# A nanobody against a Bacillus group-specific protein

The target, group-specific protein from Bacillus: MKVIFQGEGGAKIFESYDENISDLLVILKETKGIKIGMVEYKVLKYELNYFRHPKKADTERELHIIVQPKYM

The starting binder, a nanobody of 121 residues: QVQLVESGGGMVQPGGSLRLSCAASGFTFDDYSMSWVRRAPGKGPEWVSTIFEDDDSTSYAESVEGRFTISRDNAKNTLYLQMNSLKPEDTALYYCAKPAYDKGGIFRWYWGQGTQVTVSS

Predicted complex (target, then binder):
Amino acid sequence: MKVIFQGEGGAKIFESYDENISDLLVILKETKGIKIGMVEYKVLKYELNYFRHPKKADTERELHIIVQPKYM
Amino acid sequence: QVQLVESGGGMVQPGGSLRLSCAASGFTFDDYSMSWVRRAPGKGPEWVSTIFEDDDSTSYAESVEGRFTISRDNAKNTLYLQMNSLKPEDTALYYCAKPAYDKGGIFRWYWGQGTQVTVSS
């Protein structure tokens, strides 16, 4: 599933593809922050974004992780 | 071996412009998203902009949206940041950054030494 890390204003900071979302979520809930590159963030919320087309098309889902810089 | 070398920094007046370059080597350049990150004096690092590998789409921090433009030239293995309408708060050390997995499957970020941008009257 595609995982999108984005700011409060919607700007996409980084994206990755993760097969093990449950492990990712456990880690994010256990830590006080997440580092993306050299920047440390706190997680504000998670949004499951998905596209559903007529039943003949594939349904695709994206996990959006809304983050805020922890120390500015 | 991955190398990222930033250049093009300098001193400029408020309202001025600069173009930063990041010379990249040691990887297939267009296979990776590339980012600019900056560190102002006495502050932590701040994400500035990302260009994405799939479609070269771009994204910007709210503080620079409309003033900065990220781009790249895949033939020259070079990432750019065009900075217009510069403000004193843009004063920082600017780094280019790339993600990657190494041969052991460990996810890493690479960045260079940075290039200094100083905006003052």
């Amino acid at each position: 599933m595609k995982v999108i890390f984005q700011g409060e204003g919607g700007a996409k900071i980084f994206e990755s593809y993760d097969e093990n979302i449950s492990d990712l979520l456990v880690i994010l809930k256990e830590t006080k922050g997440i580092k993306i590159g050299m920047v440390e963030y706190k997680v504000l919320k998670y949004e499951l974004n998905y596209f559903r087309h007529p039943k003949k098309a594939d349904t695709e889902r994206e996990l959006h992780i809304i983050v805020q810089p922890k120390y500015m | 071996q991955v190398q990222l070398v930033e250049s093009g920094g300098g001193m400029v007046q408020p309202g001025g412009s600069l173009r930063l370059s990041c010379a990249a080597s040691g990887f297939t350049f267009d296979d990776y998203s590339m980012s600019w990150v900056r560190r102002a004096p006495g502050k932590g690092p701040e994400w500035v902009s990302t260009i994405f590998e799939d479609d070269d789409s771009t994204s910007y921090a709210e503080s620079v949206e409309g003033r900065f433009t990220i781009s790249r030239d895949n033939a020259k293995n070079t990432l750019y940041l065009q900075m217009n309408s510069l403000k004193p708060e843009d004063t920082a050390l600017y780094y280019c950054a790339k993600p990657a997995y190494d041969k052991g499957g460990i996810f890493r970020w690479y960045w260079g030494q940075g290039t200094q941008v100083t905006v003052s009257s």

The site is built mostly from the target's β-strands. The binder's CDR2 loop and framework Trp47 lie along target residues Ala11 to Glu15, while CDR3 covers target Phe14, Ile36 and Gly37. The binder's framework residues Val37, Pro45, Tyr95 and Trp111 gather around target Met38.

Every structure and outcome here comes from computation, not measurement. Numbering is sequential along each chain and follows no antibody scheme. Each variant is made from, and compared with, the best design so far, called the parent.

## CDR2 and CDR3 around target Phe14

Does a variant with Phe52→Glu, Pro99→Val and Trp109→Gln gain or lose affinity?

Result: It loses predicted affinity. All three original residues touch target Phe14, and the variant has no reliable pose. Trading two aromatic side chains for polar ones probably removes hydrophobic cover, though no single edit can be blamed.

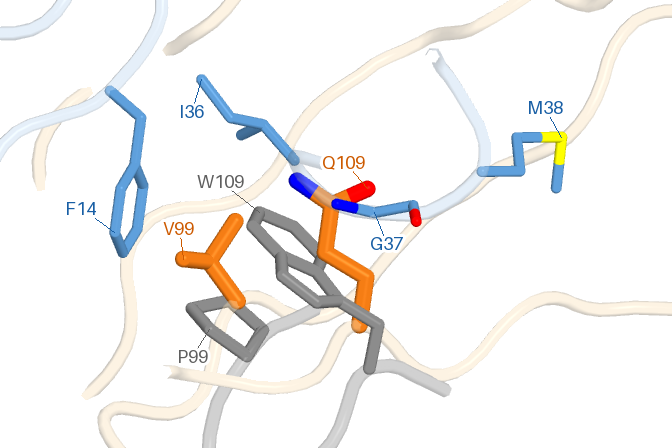
Trp109→Gln and Pro99→Val overlaid on the parent's pose near target Phe14, Ile36 and Met38, with old side chains gray, new ones orange and target residues blue. In every panel, a dashed line is a polar contact in that particular model; a bond that most other predictions lack is treated as absent in the text.

Do Asp54→Lys and Ser59→Thr make the nanobody bind better?

Result: No, it is predicted to bind worse. Lys54 should relieve the repulsion between Asp54 and target Glu15, but Ser59 hydrogen-bonds to the backbone of target Lys12, and threonine's extra methyl may disturb that fit. Without a dependable pose, the cause stays open.

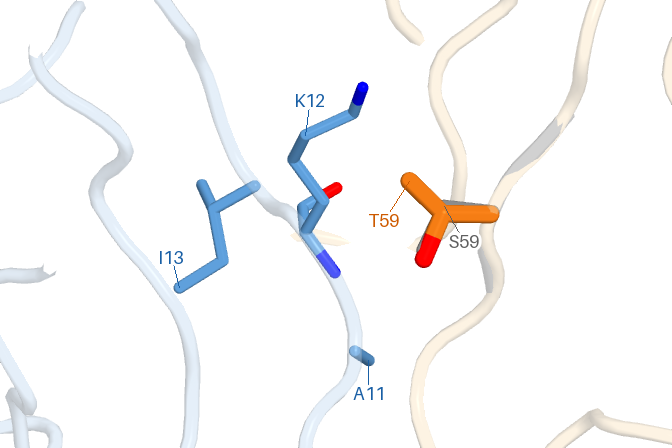
Ser59→Thr overlaid on the parent's pose beside target Ala11, Lys12 and Ile13.

With Trp109→Ala alone, does the binder become less sticky?

Result: Yes, it is computed to be less sticky. The tryptophan lies against target Phe14, Ile36 and Gly37, a surface that alanine's methyl is presumably too small to cover.

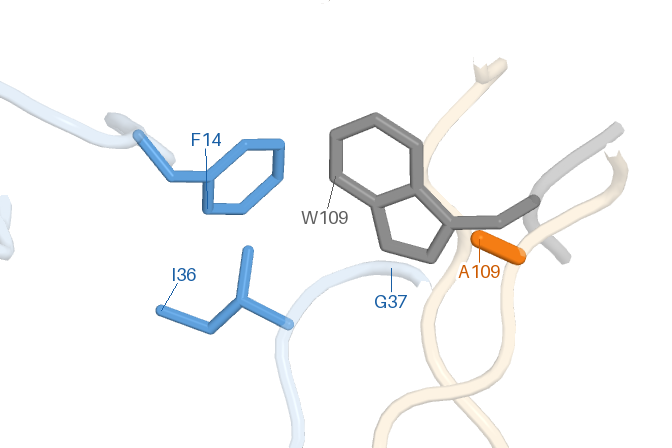
Trp109→Ala with target Phe14, Ile36 and Gly37.

Could Asp54→Lys, Gly105→Tyr and Ile106→Pro boost binding?

Result: Yes, predicted binding rises, and this variant becomes the parent. Two positions that had no lasting contact now reach the target, Tyr105 at its Leu24 and Pro106 at its Phe14. Proline may also stiffen the loop. Lys54 finds no steady partner, but one negative charge near target Glu15 is gone.

The credit cannot be divided among these edits. Still, Lys54 is tolerated here, which makes Thr59 the likelier culprit in the earlier pair.

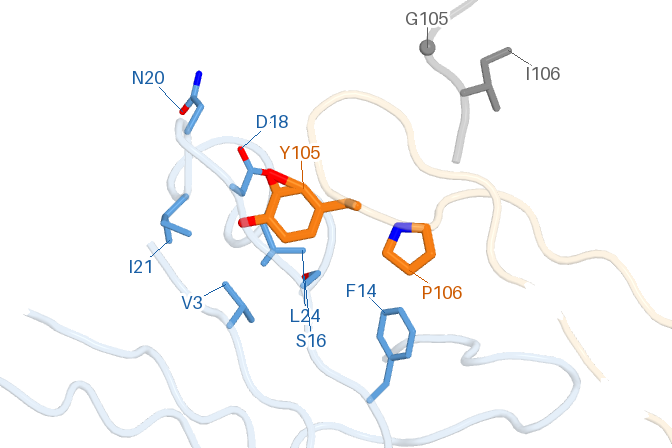
Gly105→Tyr and Ile106→Pro near target Phe14 and Leu24, with the earlier binder overlaid on the variant's pose.

## Binder side chains along the target's strands

Does the Thr50→Leu variant gain or lose affinity?

Result: It loses a great deal of predicted affinity. Thr50 hydrogen-bonds to the backbone of target Ile13. Leucine has no hydroxyl to offer, and its greater bulk may crowd the strand.

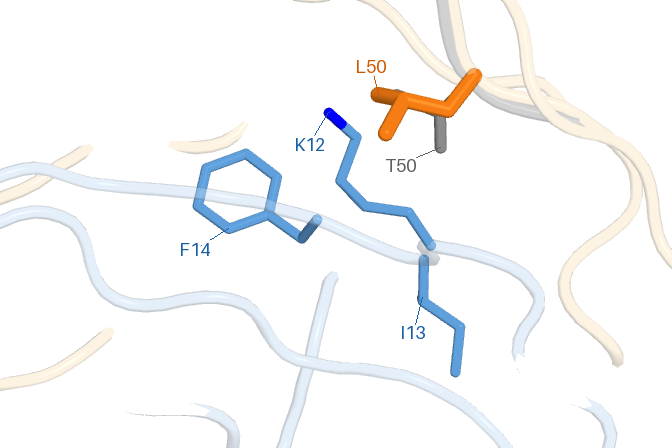
Thr50→Leu overlaid on the parent's pose beside target Lys12, Ile13 and Phe14.

Does Phe52→Met make the nanobody bind better?

Result: No, modelled binding is far worse. Phe52 rests on target Lys12, Phe14 and Glu15, and with methionine the binder cannot be placed convincingly. Methionine is hydrophobic but flexible, so the flat, rigid shape of the ring seems to matter.

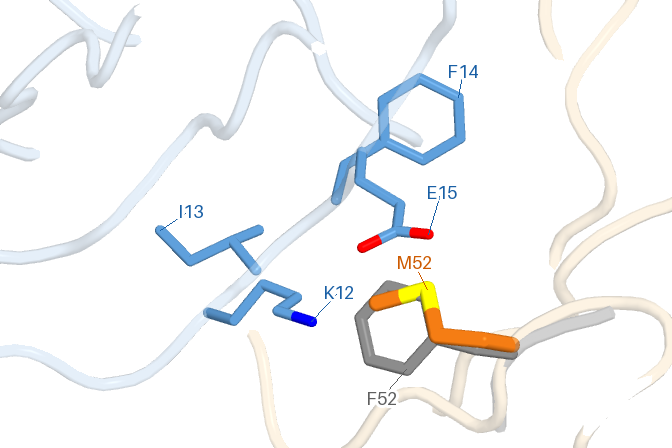
Phe52→Met with target Lys12, Phe14 and Glu15.

With Phe52→Tyr, does the binder become less sticky?

Result: Yes, it is predicted to be far less sticky. Tyrosine keeps the ring and adds only a hydroxyl. That group may lack room against the target strand, or be buried without a partner, but no trustworthy pose shows which.

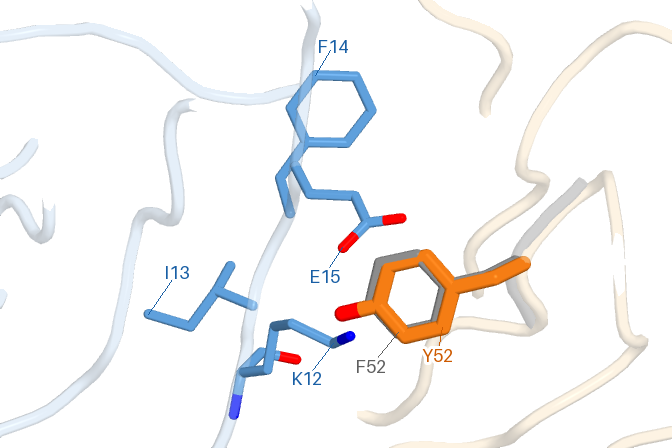
Phe52→Tyr overlaid on the parent's pose at target Lys12, Phe14 and Glu15.

Could Trp109→Tyr strengthen binding?

Result: No, expected binding drops sharply. Tyrosine is aromatic but smaller than tryptophan. Together with the alanine and glutamine variants, this suggests that spanning target Phe14, Ile36 and Gly37 takes the whole double ring.

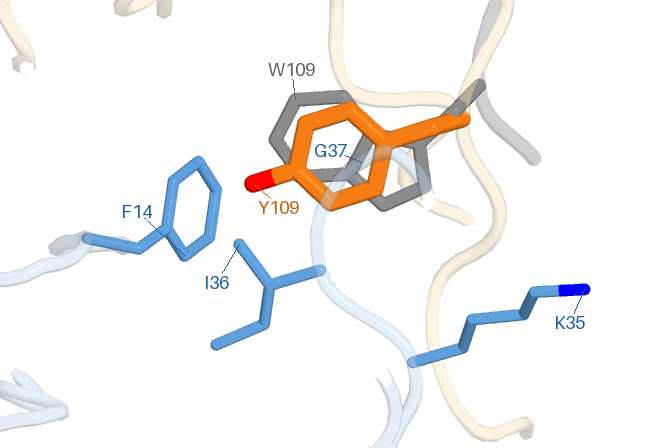
Trp109→Tyr with target Phe14, Lys35, Ile36 and Gly37.

## The middle of CDR3 and the CDR2 contacts

Is affinity gained or lost with Phe52→Asp, Tyr101→Arg and Phe107→Tyr?

Result: Predicted affinity is lost, by a wide margin. In the parent, Phe52 and Tyr101 both touch target Phe14, while Phe107 has no stable contact. The variant settles into no clear pose. Given the earlier edits at position 52, replacing that ring with an acid beside target Glu15 could be enough to explain the loss.

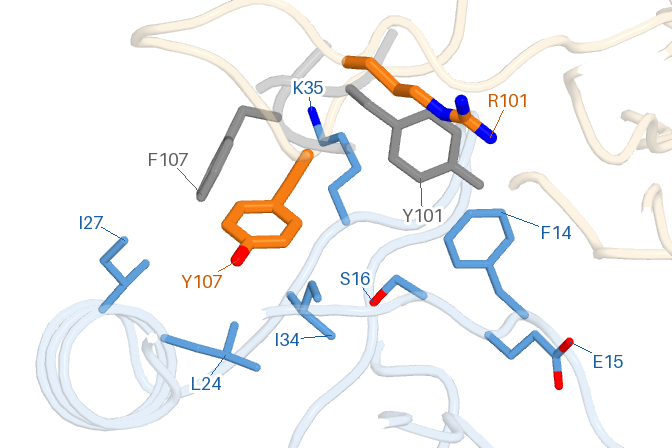
Phe107→Tyr and Tyr101→Arg overlaid on the parent's pose near target Phe14, Ser16, Leu24 and Ile34.

Does Tyr101→Asp make the nanobody bind better?

Result: Yes, computed binding goes up, and Asp101 is carried forward. The aspartate only grazes target Phe14, where the tyrosine had packed, but its neighbours gain contacts. Binder Asp102 forms a backbone-to-backbone hydrogen bond with target Tyr17, and binder Phe107 meets target Ser16. A smaller, polar residue apparently lets the loop settle differently along the strand.

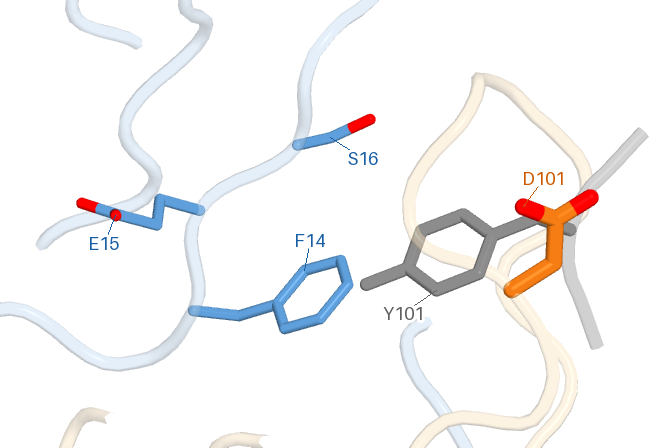
Tyr101→Asp with target Phe14, Glu15 and Ser16.

With Thr50→Asp, Ser59→Asn and Phe107→His, does the binder become less sticky?

Result: Yes, it is modelled as much less sticky. The edits remove both hydroxyls that bond to the backbone of target Lys12 and Ile13. They also replace Phe107, which in this parent nestles among target Phe5, Phe14, Ser16, Ile34 and Ile36. No credible pose emerges, and any of these changes might contribute.

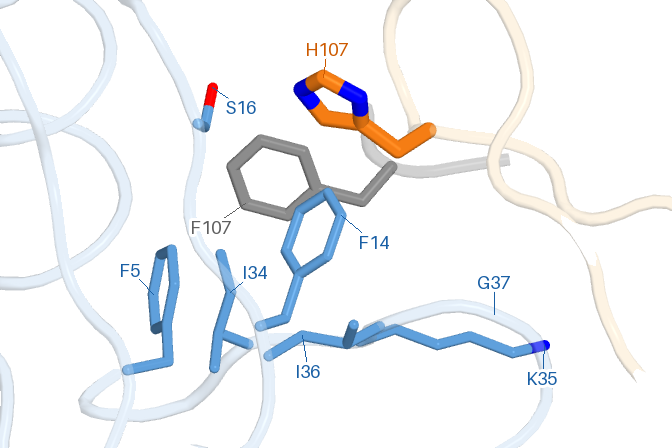
Phe107→His overlaid on the parent's pose among target Phe5, Phe14, Ile34 and Ile36.

Could Asp102→Tyr with Phe107→His boost binding?

Result: Yes, binding is predicted to improve, and this is the new parent. Neither new residue holds a steady contact, so position 102 gives up its bonds to target Ser16 and Tyr17, and position 107 its packing and its backbone bond to target Gly37.

Other loop residues take over. Binder Lys103 now pairs its backbone with that of target Tyr17, while binder Tyr105 reaches target Phe5 and makes a backbone hydrogen bond to target Asp18. The gain seems to come from this rearrangement, and neither edit is isolated. Since His107 is tolerated here, suspicion for the previous loss shifts toward positions 50 and 59.

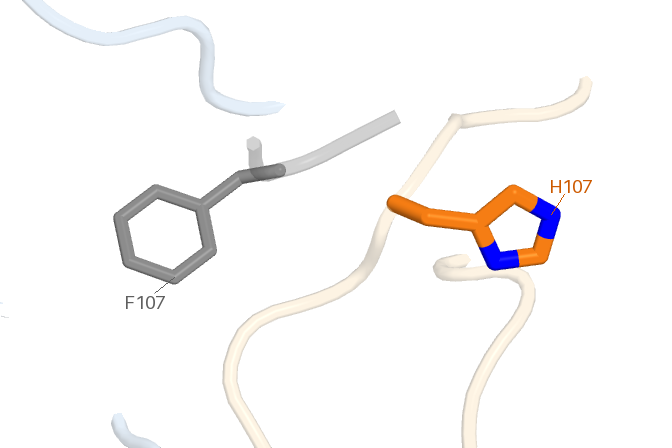
Phe107→His, with the earlier binder overlaid on the variant's pose and no target residue near enough to draw.

## Across the three CDR loops

Does the Ser33→Tyr variant gain or lose affinity?

Result: Its predicted affinity falls steeply. Ser33, in CDR1, just brushes target Phe14. With tyrosine there is no well-defined pose, perhaps because a large ring crowds the binder residues already gathered there.

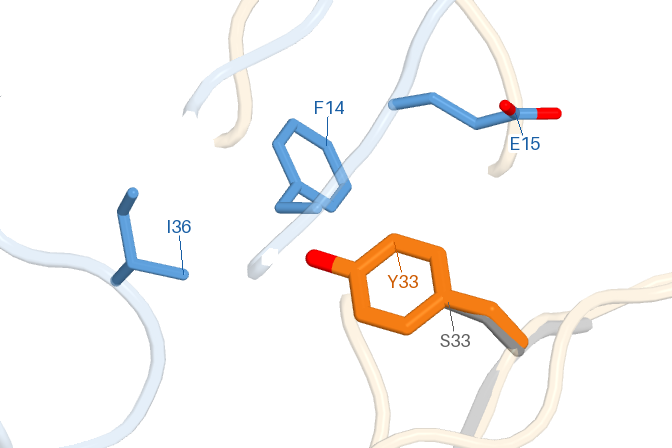
Ser33→Tyr with target Phe14, Glu15 and Ile36.

Does Tyr105→Phe make the nanobody bind better?

Result: No, predicted binding stays about the same, and the parent keeps Tyr105. Phenylalanine loses the hydrogen bond to the backbone of target Lys35 and the contact with target Leu24. It retains target Phe5, Ile34 and Asp18 as partners and adds Phe14 and Ile36. Either the hydroxyl contributes little or the new packing offsets its loss.

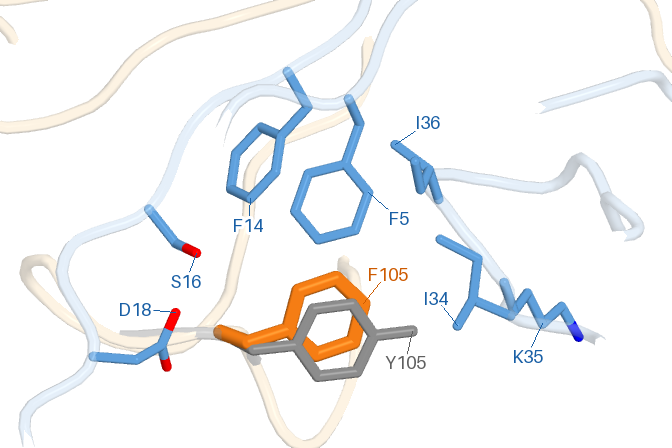
Tyr105→Phe with target Phe5, Phe14, Asp18, Ile34, Lys35 and Ile36.

With Phe52→Ser and Ser59→Arg, does the binder become less sticky?

Result: Yes, it is expected to be far less sticky. Both original residues lean on target Lys12, and the variant has no reliable placement. Serine probably leaves a gap where the ring was, while arginine replaces a short hydrogen-bonding side chain with a long positive one beside that lysine.

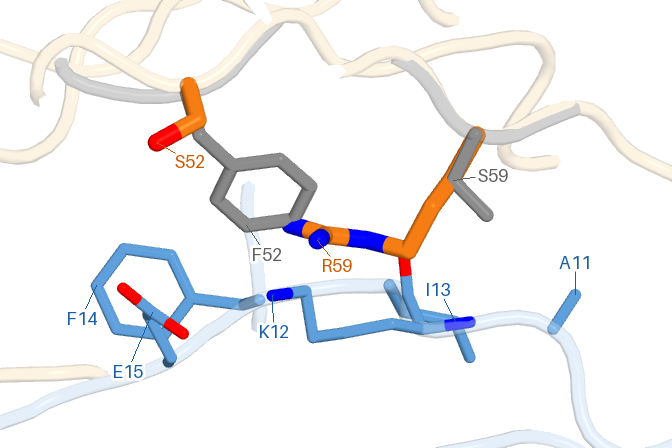
Phe52→Ser and Ser59→Arg overlaid on the parent's pose along target Ala11 to Glu15.

Could Ser33→Asn, Phe52→Leu and Lys103→Arg strengthen binding?

Result: No, predicted binding is greatly reduced, although several contacts appear. Asn33 packs against target Phe14 and bonds to the backbone of target Glu15, and binder Lys54 forms a salt bridge with that glutamate. Arg103 holds target Tyr17 as lysine did.

Against that, Leu52 loses target Lys12 and Phe14, and binder Lys54 approaches the like charge of target Lys2. The missing ring is the likeliest cause, given the other edits at position 52, but the contacts alone do not explain so large a drop.

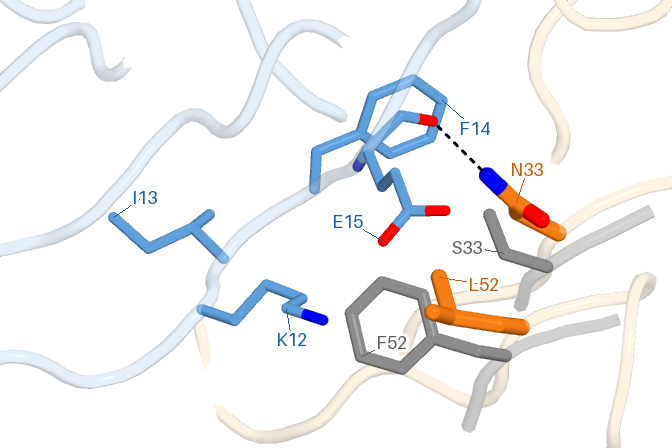
Phe52→Leu and Ser33→Asn with target Lys12, Ile13, Phe14 and Glu15.

## The whole interface

The best design overall carries Asp54→Lys, Tyr101→Asp, Asp102→Tyr, Gly105→Tyr, Ile106→Pro and Phe107→His. It is predicted to bind far better than the starting nanobody, with moderate confidence in the modelled interface.

Its sequence: QVQLVESGGGMVQPGGSLRLSCAASGFTFDDYSMSWVRRAPGKGPEWVSTIFEKDDSTSYAESVEGRFTISRDNAKNTLYLQMNSLKPEDTALYYCAKPADYKGYPHRWYWGQGTQVTVSS

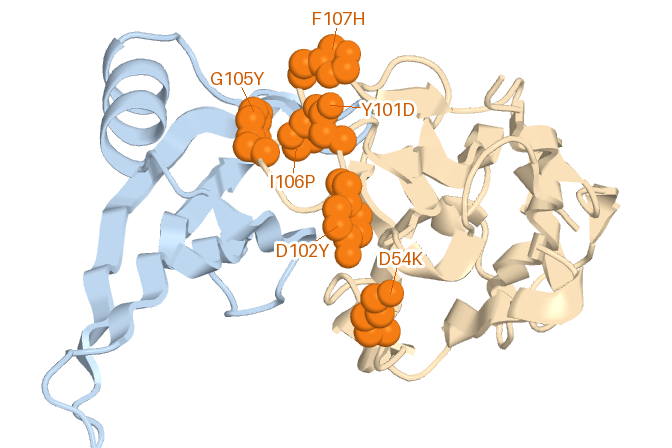
The final complex, with the target pale blue, the binder pale orange and side chains that differ from the start as orange spheres.

So what does this target want from a binder? The predictions favor hydrophobic cover around target Phe14, supplied by binder Phe52, Pro99, Pro106 and Trp109. They also favor small hydroxyl side chains, Thr50 and Ser59, against the target's backbone. The framework contacts, Trp47 and the cluster around target Met38, persist but are untested by edits.

The room for improvement appears to lie mainly in CDR3. There the predictions favor aspartate over tyrosine at 101, a loop backbone that pairs with target Tyr17, and an aromatic ring at 105, either tyrosine or phenylalanine, against target Phe5 and Ile34. In CDR2, lysine is acceptable at 54, where aspartate sits near the like charge of target Glu15.

The predictions argue against replacing binder Phe52 or Trp109, even with tyrosine, against a bulky ring at 33, and against leucine at 50. Edits at 59 also look risky, though they are seen only in combination with others.